Biochemist: How does a binder cover a greasy surface studded with glutamates without burying an unpaired charge? That is the problem at this site on a B3/B4 tRNA-binding domain-containing protein from Desulfosporosinus nitroreducens.

The target is: MLPQLESVVKGKKIPEGLPLVEAMFIAELQNMLLTAGHDLDQISLPLRFSVSTGQESYLTLSGREVTAVAGDLMFSDRQSVISSILRGPDRRTAITEGTSRVLYSAYAPPGVEQELTMKHLNDMEGYVRLFSKEAVTTVKKIYG

The starting nanobody, numbered sequentially along its chain, is: EVQLVESGGGLVQAGGSLRLSCVASGITFRLFYMAWYRQPPGNERDWVATILREITMYADSVKGRFTVSRDNAKNTLYLQMNSLEPEDTATYYCWDQYYWIWGQGTLVTVSS

Predicted complex (target, then binder):
């Protein structure tokens, strides 16, 4: 219900931008590490990175129902896939104008130094604070 | 459903010019990070140009000949292609980073 209603309302006036997404894109371009952003309030823990079997389906941000590509890396919460490298992010957990708590997850392929990965996270943190000076980071961690 | 539709392709003589358009529909946020790619016949898809807000970047093979631009009022991305060469023959695709989607492509054929 809510995503459908939001789409109808926003079709009347298109926001100039999404600062939380823009901060992510600037950091991605600077550091060349693929990153997905999600509205943390829409996520059902736990979160998991896994390799697709080619049978997982989800609704993407563009409104298409897609099936993940076998062998692709994907990120999931308890409910569904929320992003994959080849098919992109989901709609359910999308960052919106109303998002106040955000989760960023970066893919660090083999051979990428932990220092570059941490620099990327720090850069995103800094860019978010340029748009919202009172933003607070609650967790910043490298897994692997 | 968000869609990208390219247009403006066609047959052109070497040395000629074309302008491609990519119109976005169904969007709920202003597009600001988009790109052009191309796929020559029998080959893989190659990056051509990117626009992020006011920043533009180009593949070396097209720098100085191609210009990417955007009209936000029309939700349209453009690729102005000048001094076309037969090697520019390809299907040209529009890409949007936010929605993670491609258009269906428009064919450009440059004859010698």
């Amino acid at each position: 219900m809510l995503p459908q209603l939001e789409s109808v309302v926003k079709g009347k006036k298109i926001p100039e931008g999404l600062p939380l997404v823009e901060a992510m894109f600037i950091a991605e371009l600077q550091n060349m590490l693929l990153t997905a952003g999600h509205d943390l309030d829409q996520i059902s823990l736990p979160l998991r990175f896994s390799v697709s079997t080619g049978q997982e389906s989800y609704l993407t941000l563009s409104g298409r129902e897609v099936t993940a590509v076998a062998g692709d890396l994907m990120f999931s919460d308890r409910q569904s896939v929320i992003s994959s490298i080849l098919r992109g992010p989901d709609r359910r957990t999308a960052i919106t104008e109303g998002t106040s708590r955000v989760l960023y997850s970066a893919y660090a392929p083999p051979g990428v130094e932990q220092e570059l990965t941490m620099k990327h996270l720090n850069d995103m943190e800094g860019y978010v604070r340029l748009f919202s000076k009172e933003a607070v980071t609650t967790v910043k961690k490298i897994y692997g | 459903e968000v869609q990208l539709v390219e247009s403006g392709g066609g047959l052109v003589q070497a040395g000629g010019s074309l302008r491609l358009s990519c119109v976005a529909s169904g969007i709920t946020f202003r597009l600001f990070y988009m790109a052009w790619y191309r796929q020559p016949p029998g080959n893989e898809r190659d990056w051509v140009a990117t626009i992020l807000r006011e920043i533009t970047m180009y593949a070396d093979s097209v720098k100085g000949r191609f210009t990417v631009s955007r009209d936000n009022a029309k939700n349209t991305l453009y690729l102005q292609m000048n001094s076309l060469e037969p090697e520019d023959t390809a299907t040209y695709y529009c890409w949007d980073q936010y929605y993670w989607i491609w258009g269906q492509g428009t064919l450009v054929t440059v004859s010698s």

Structural biologist: Its CDRs gather around the target helix bearing E22 and F25, with CDR3 extending to the loop from I85 to P89. Every structure and binding outcome here is a computer prediction, not a measurement.

Biochemist: The first round makes the substitution Q97H in CDR3. What happens?

Structural biologist: It is predicted to bind better and becomes the working design. Glutamine lies against the target's F25. Histidine keeps that contact and adds a hydrogen bond to E28, so its ring seems to suit both an aromatic and an acidic neighbor.

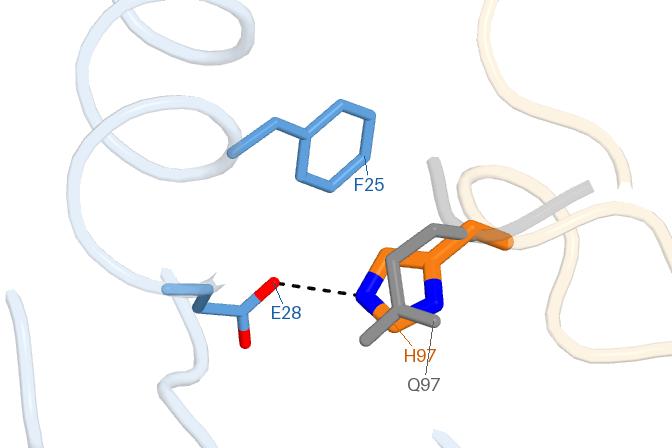
Q97H beside target F25 and E28, with the old side chain gray, the new one orange and the target blue. Dashes in these pictures mark polar contacts in a single prediction; the text goes by what most predictions agree on, which may be fewer bonds.

Biochemist: What about Y33W in CDR1 together with H97R?

Structural biologist: Predicted binding is weaker, so neither stays. Tryptophan extends tyrosine's contact with target F25 to E28 and L29. Arginine retains F25, forms a salt bridge with E28 and hydrogen-bonds to the T35 backbone. These gains don't explain the decline, and either substitution could be responsible.

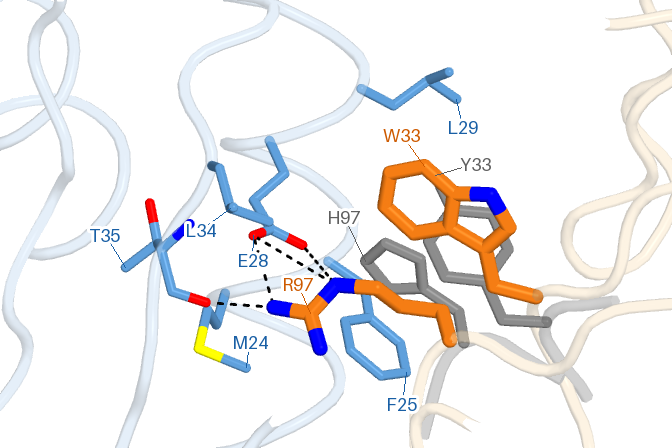
Y33W and H97R near target F25, E28, L29 and T35.

Biochemist: And F32M, in CDR1?

Structural biologist: Predicted binding is essentially unchanged, and phenylalanine stays. Both side chains rest against target E22 and F25, so a flexible hydrophobic group can apparently stand in for the ring.

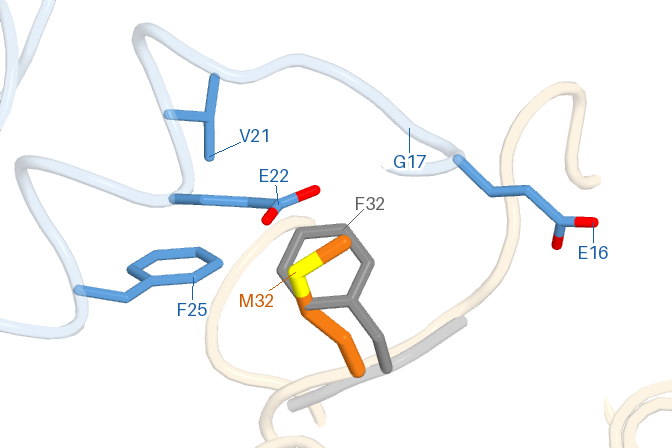
F32M beside target E22 and F25.

Biochemist: Suppose H97R is paired with W100F in CDR3.

Structural biologist: That ranks about level, and the working design stands. Arginine again reaches target E28 and T35. W100 touches target L34 and R87 through P89, and hydrogen-bonds to the I85 backbone. Phenylalanine loses that bond and L34, but lies along I85 through P89. The binder's L52 also meets target L29. Opposing effects could be cancelling.

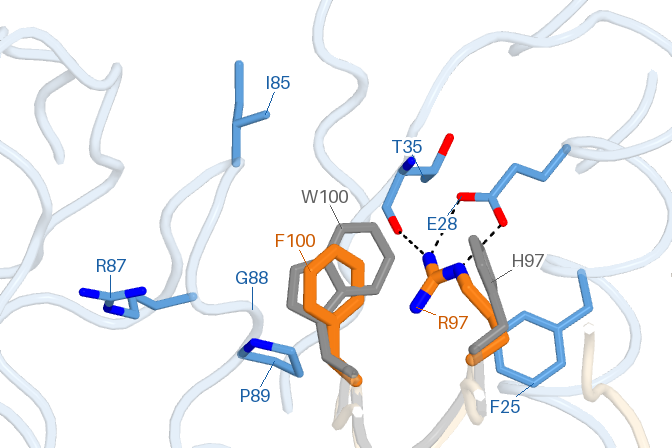
H97R and W100F with target F25, E28, T35, I85 and R87 through P89.

Biochemist: How does W100K fare?

Structural biologist: Predicted affinity is far lower, so tryptophan remains. Lysine touches only target G88 and P89, giving up L34, R87 and the backbone hydrogen bond. A slender, charged chain probably covers this loop poorly compared with a flat ring.

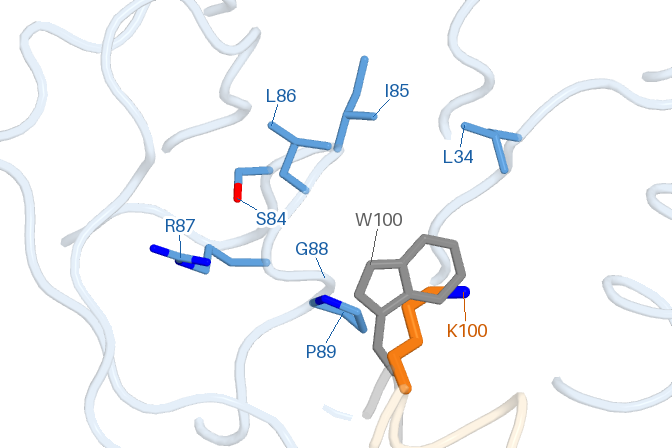
W100K beside target L34 and the loop from S84 to P89.

Biochemist: Next is F29P in CDR1 with W100F.

Structural biologist: Predicted binding is improved, and both are carried forward. Proline gives up F29's contact with target L18 and has no steady partner, but the binder's R30 and F32 now reach L18. R30 also leaves target E16 for a salt bridge with target E97. F100 lacks tryptophan's hydrogen bond, yet covers target L34 and L86 through P89. Proline may reshape CDR1, though neither substitution can be credited alone.

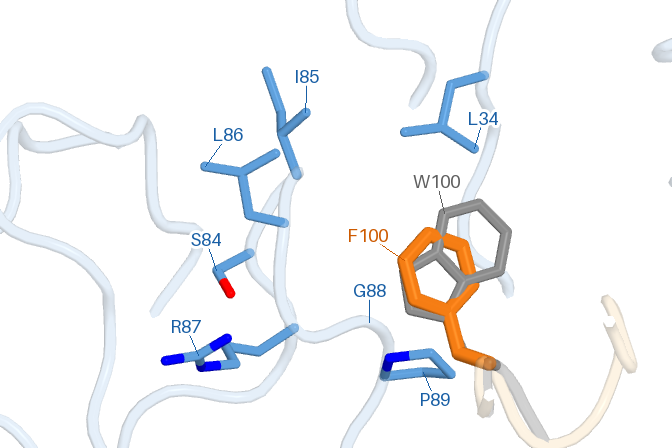
W100F against target L34 and the loop from S84 to P89.

Biochemist: Then F32Y with H97R?

Structural biologist: This ranks lower and is dropped. Tyrosine hydrogen-bonds to the target's E16 backbone and touches G17 and E22, but loses phenylalanine's hold on L18, V21 and F25. Arginine again pairs with E28 and bonds to T35, while the binder's R53 leaves target V8. The lost hydrophobic contact may outweigh the polar gains.

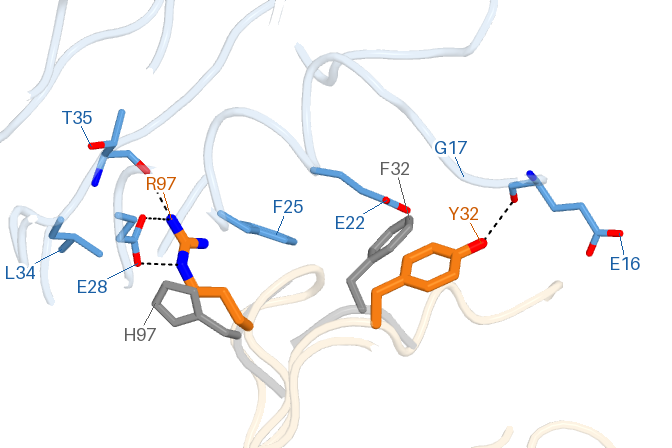
F32Y and H97R among target E16, G17, E22, F25, E28 and T35.

Biochemist: What does R30K with F100Y do?

Structural biologist: Predicted binding is about the same, so neither is adopted. Lysine keeps target L18 but loses the salt bridge to target E97. Tyrosine holds R87 through P89 without L34 or L86, and the binder's E54 picks up target V8. That salt bridge seems dispensable here.

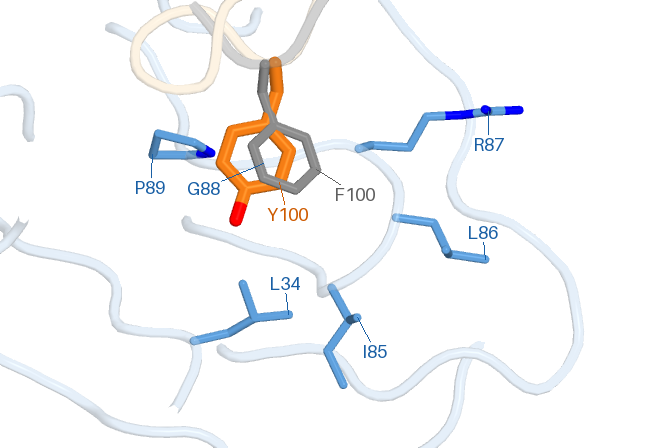
F100Y beside target L34 and I85 through P89.

Biochemist: And H97I?

Structural biologist: It is predicted to bind far worse, and histidine stays. Isoleucine touches target F25 but cannot hydrogen-bond to E28. CDR1 contacts shift too: R30 and F32 leave target L18 for E16, F32 loses V21, and Y33 bonds to E22. A branched, nonpolar group may leave E28 unsatisfied and unsettle the neighboring loop.

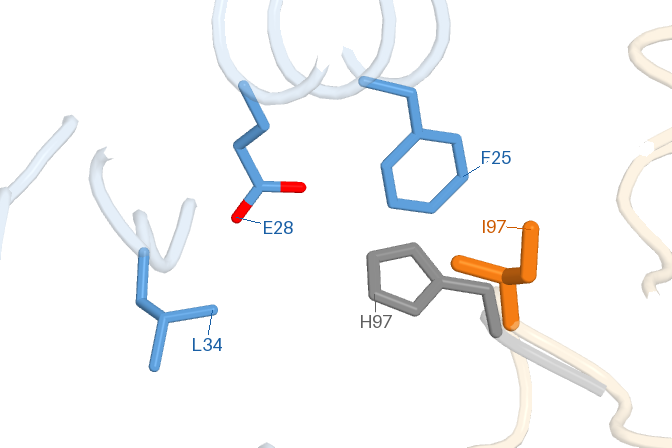
H97I near target F25, E28 and L34.

Biochemist: What about F32Y by itself?

Structural biologist: Predicted binding barely changes, so it isn't kept. Tyrosine retains target V21, E22 and F25, adds G17, and trades nonpolar contact with L18 for a hydrogen bond to its backbone. This points to arginine as the liability in the F32Y and H97R pair, perhaps by displacing the tyrosine.

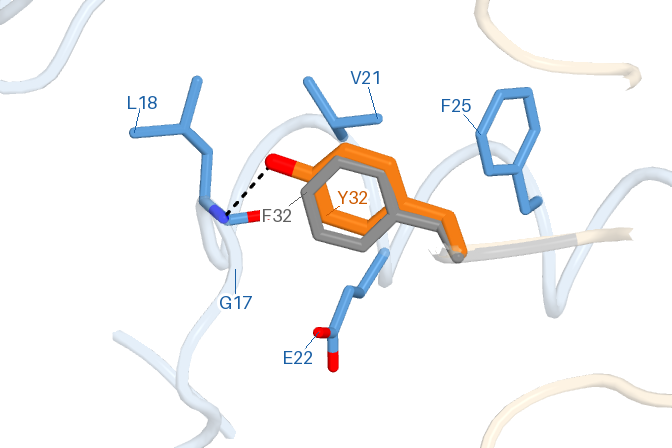
F32Y among target G17, L18, V21, E22 and F25.

Biochemist: Now R30N with F100Y?

Structural biologist: Predicted binding is reduced, and both are discarded. Asparagine loses target L18 and E97, only grazing E16 and G17. The binder's F32 also loses L18, though Y98 gains it. Y100 again holds just R87 through P89. Since it was tolerated alongside lysine, asparagine is the likely culprit, perhaps too short to reach L18.

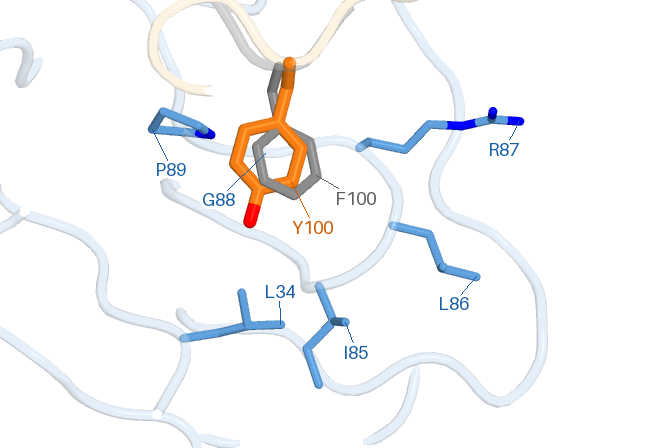
F100Y near target L34, L86 and R87 through P89.

Biochemist: How about F32Y with Y33W?

Structural biologist: Predicted binding is stronger, and this becomes the working design. Y32 again bonds to the target's L18 backbone, while W33 spreads beyond F25 onto E28 and L29. F32Y alone was neutral, so the larger ring probably supplies the gain, at least in this company. That also casts suspicion on arginine in the earlier Y33W pair.

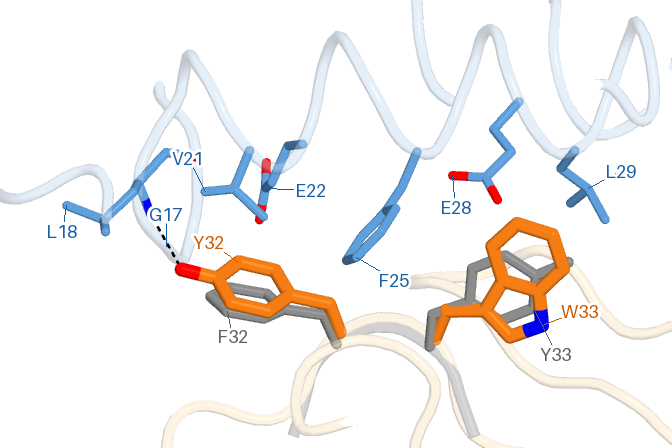
F32Y and Y33W against target G17, L18, V21, E22, F25, E28 and L29.

Biochemist: And R53Y, in CDR2?

Structural biologist: It ranks lower, so arginine stays. Tyrosine adds contact with target V8, I14 and I26, but replaces the salt bridge to E22 with a hydrogen bond. Pairing that charge seems to matter more than the extra surface.

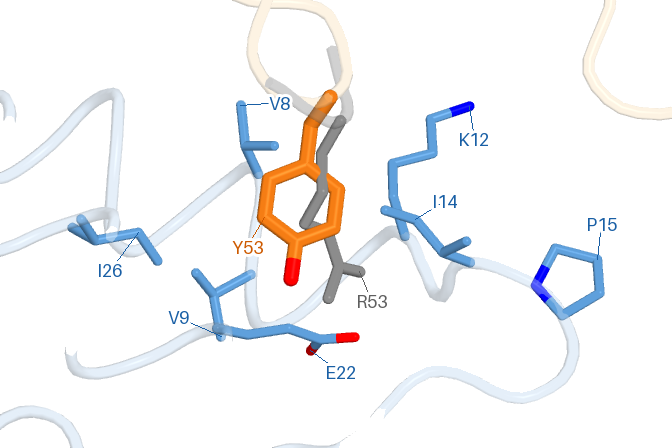
R53Y near target V8, I14, E22 and I26.

Biochemist: What follows from L52H in CDR2 with F100M?

Structural biologist: Predicted affinity is much lower, and neither is kept. Histidine retains leucine's contacts with target F25 and L29 and hydrogen-bonds to E22, but loses I26. Methionine holds only G88 and P89, as lysine did. Both shed hydrophobic contact, so either or both could be at fault.

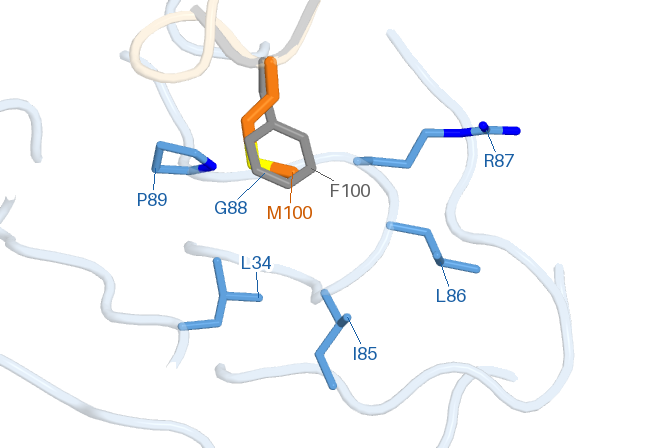
F100M beside target L34 and I85 through P89.

Biochemist: And R30W?

Structural biologist: It is predicted to bind worse, and arginine remains. Tryptophan settles against target E16 and G17, abandoning L18 and E97. Asparagine also lost L18, whereas lysine kept it, so a long, flexible, positive side chain seems to fit best.

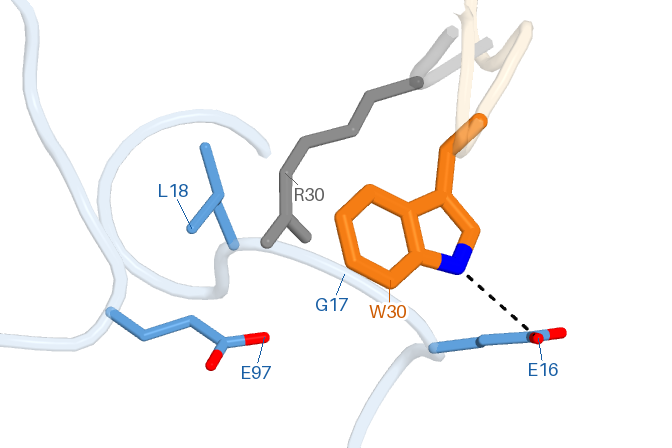
R30W near target E16, G17, L18 and E97.

Biochemist: Which design comes out best overall?

Structural biologist: The one carrying F29P, F32Y, Y33W, Q97H and W100F. Its predicted binding is far stronger than the start's, with a confidently modelled interface.

Its sequence is: EVQLVESGGGLVQAGGSLRLSCVASGITPRLYWMAWYRQPPGNERDWVATILREITMYADSVKGRFTVSRDNAKNTLYLQMNSLEPEDTATYYCWDHYYFIWGQGTLVTVSS

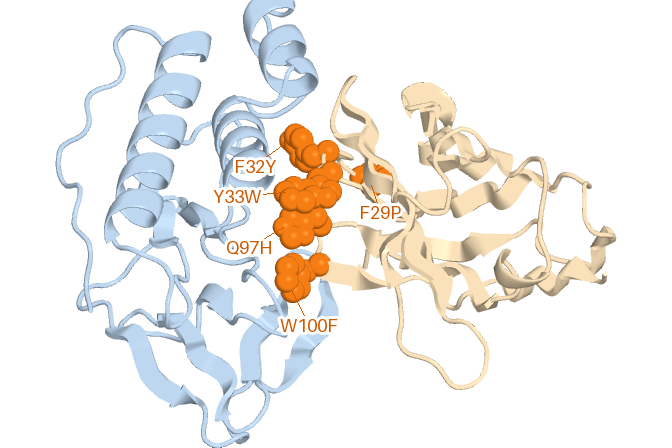
The final complex, with the target pale blue, the binder pale orange and side chains that differ from the start as orange spheres.

Biochemist: So what does this target want from a binder?

Structural biologist: The predictions favor hydrophobic cover around target F25 and L29, with polar partners for the glutamates. On the binder, that means Y32 with W33, leucine at 52, histidine at 97 for target E28, and arginine at 53 for E22. Position 100 appears to need an aromatic ring against the target's G88 and P89 loop, and position 30 an arginine or lysine reaching L18, here alongside P29. The binder's E1, V2, I55, M57, Y98 and Y99 also contribute contacts but are never varied.

The predictions argue against isoleucine and probably arginine at 97, lysine and possibly methionine at 100, tyrosine at 53, and tryptophan or probably asparagine at 30. An added salt bridge or a broader contact does not by itself ensure stronger predicted binding.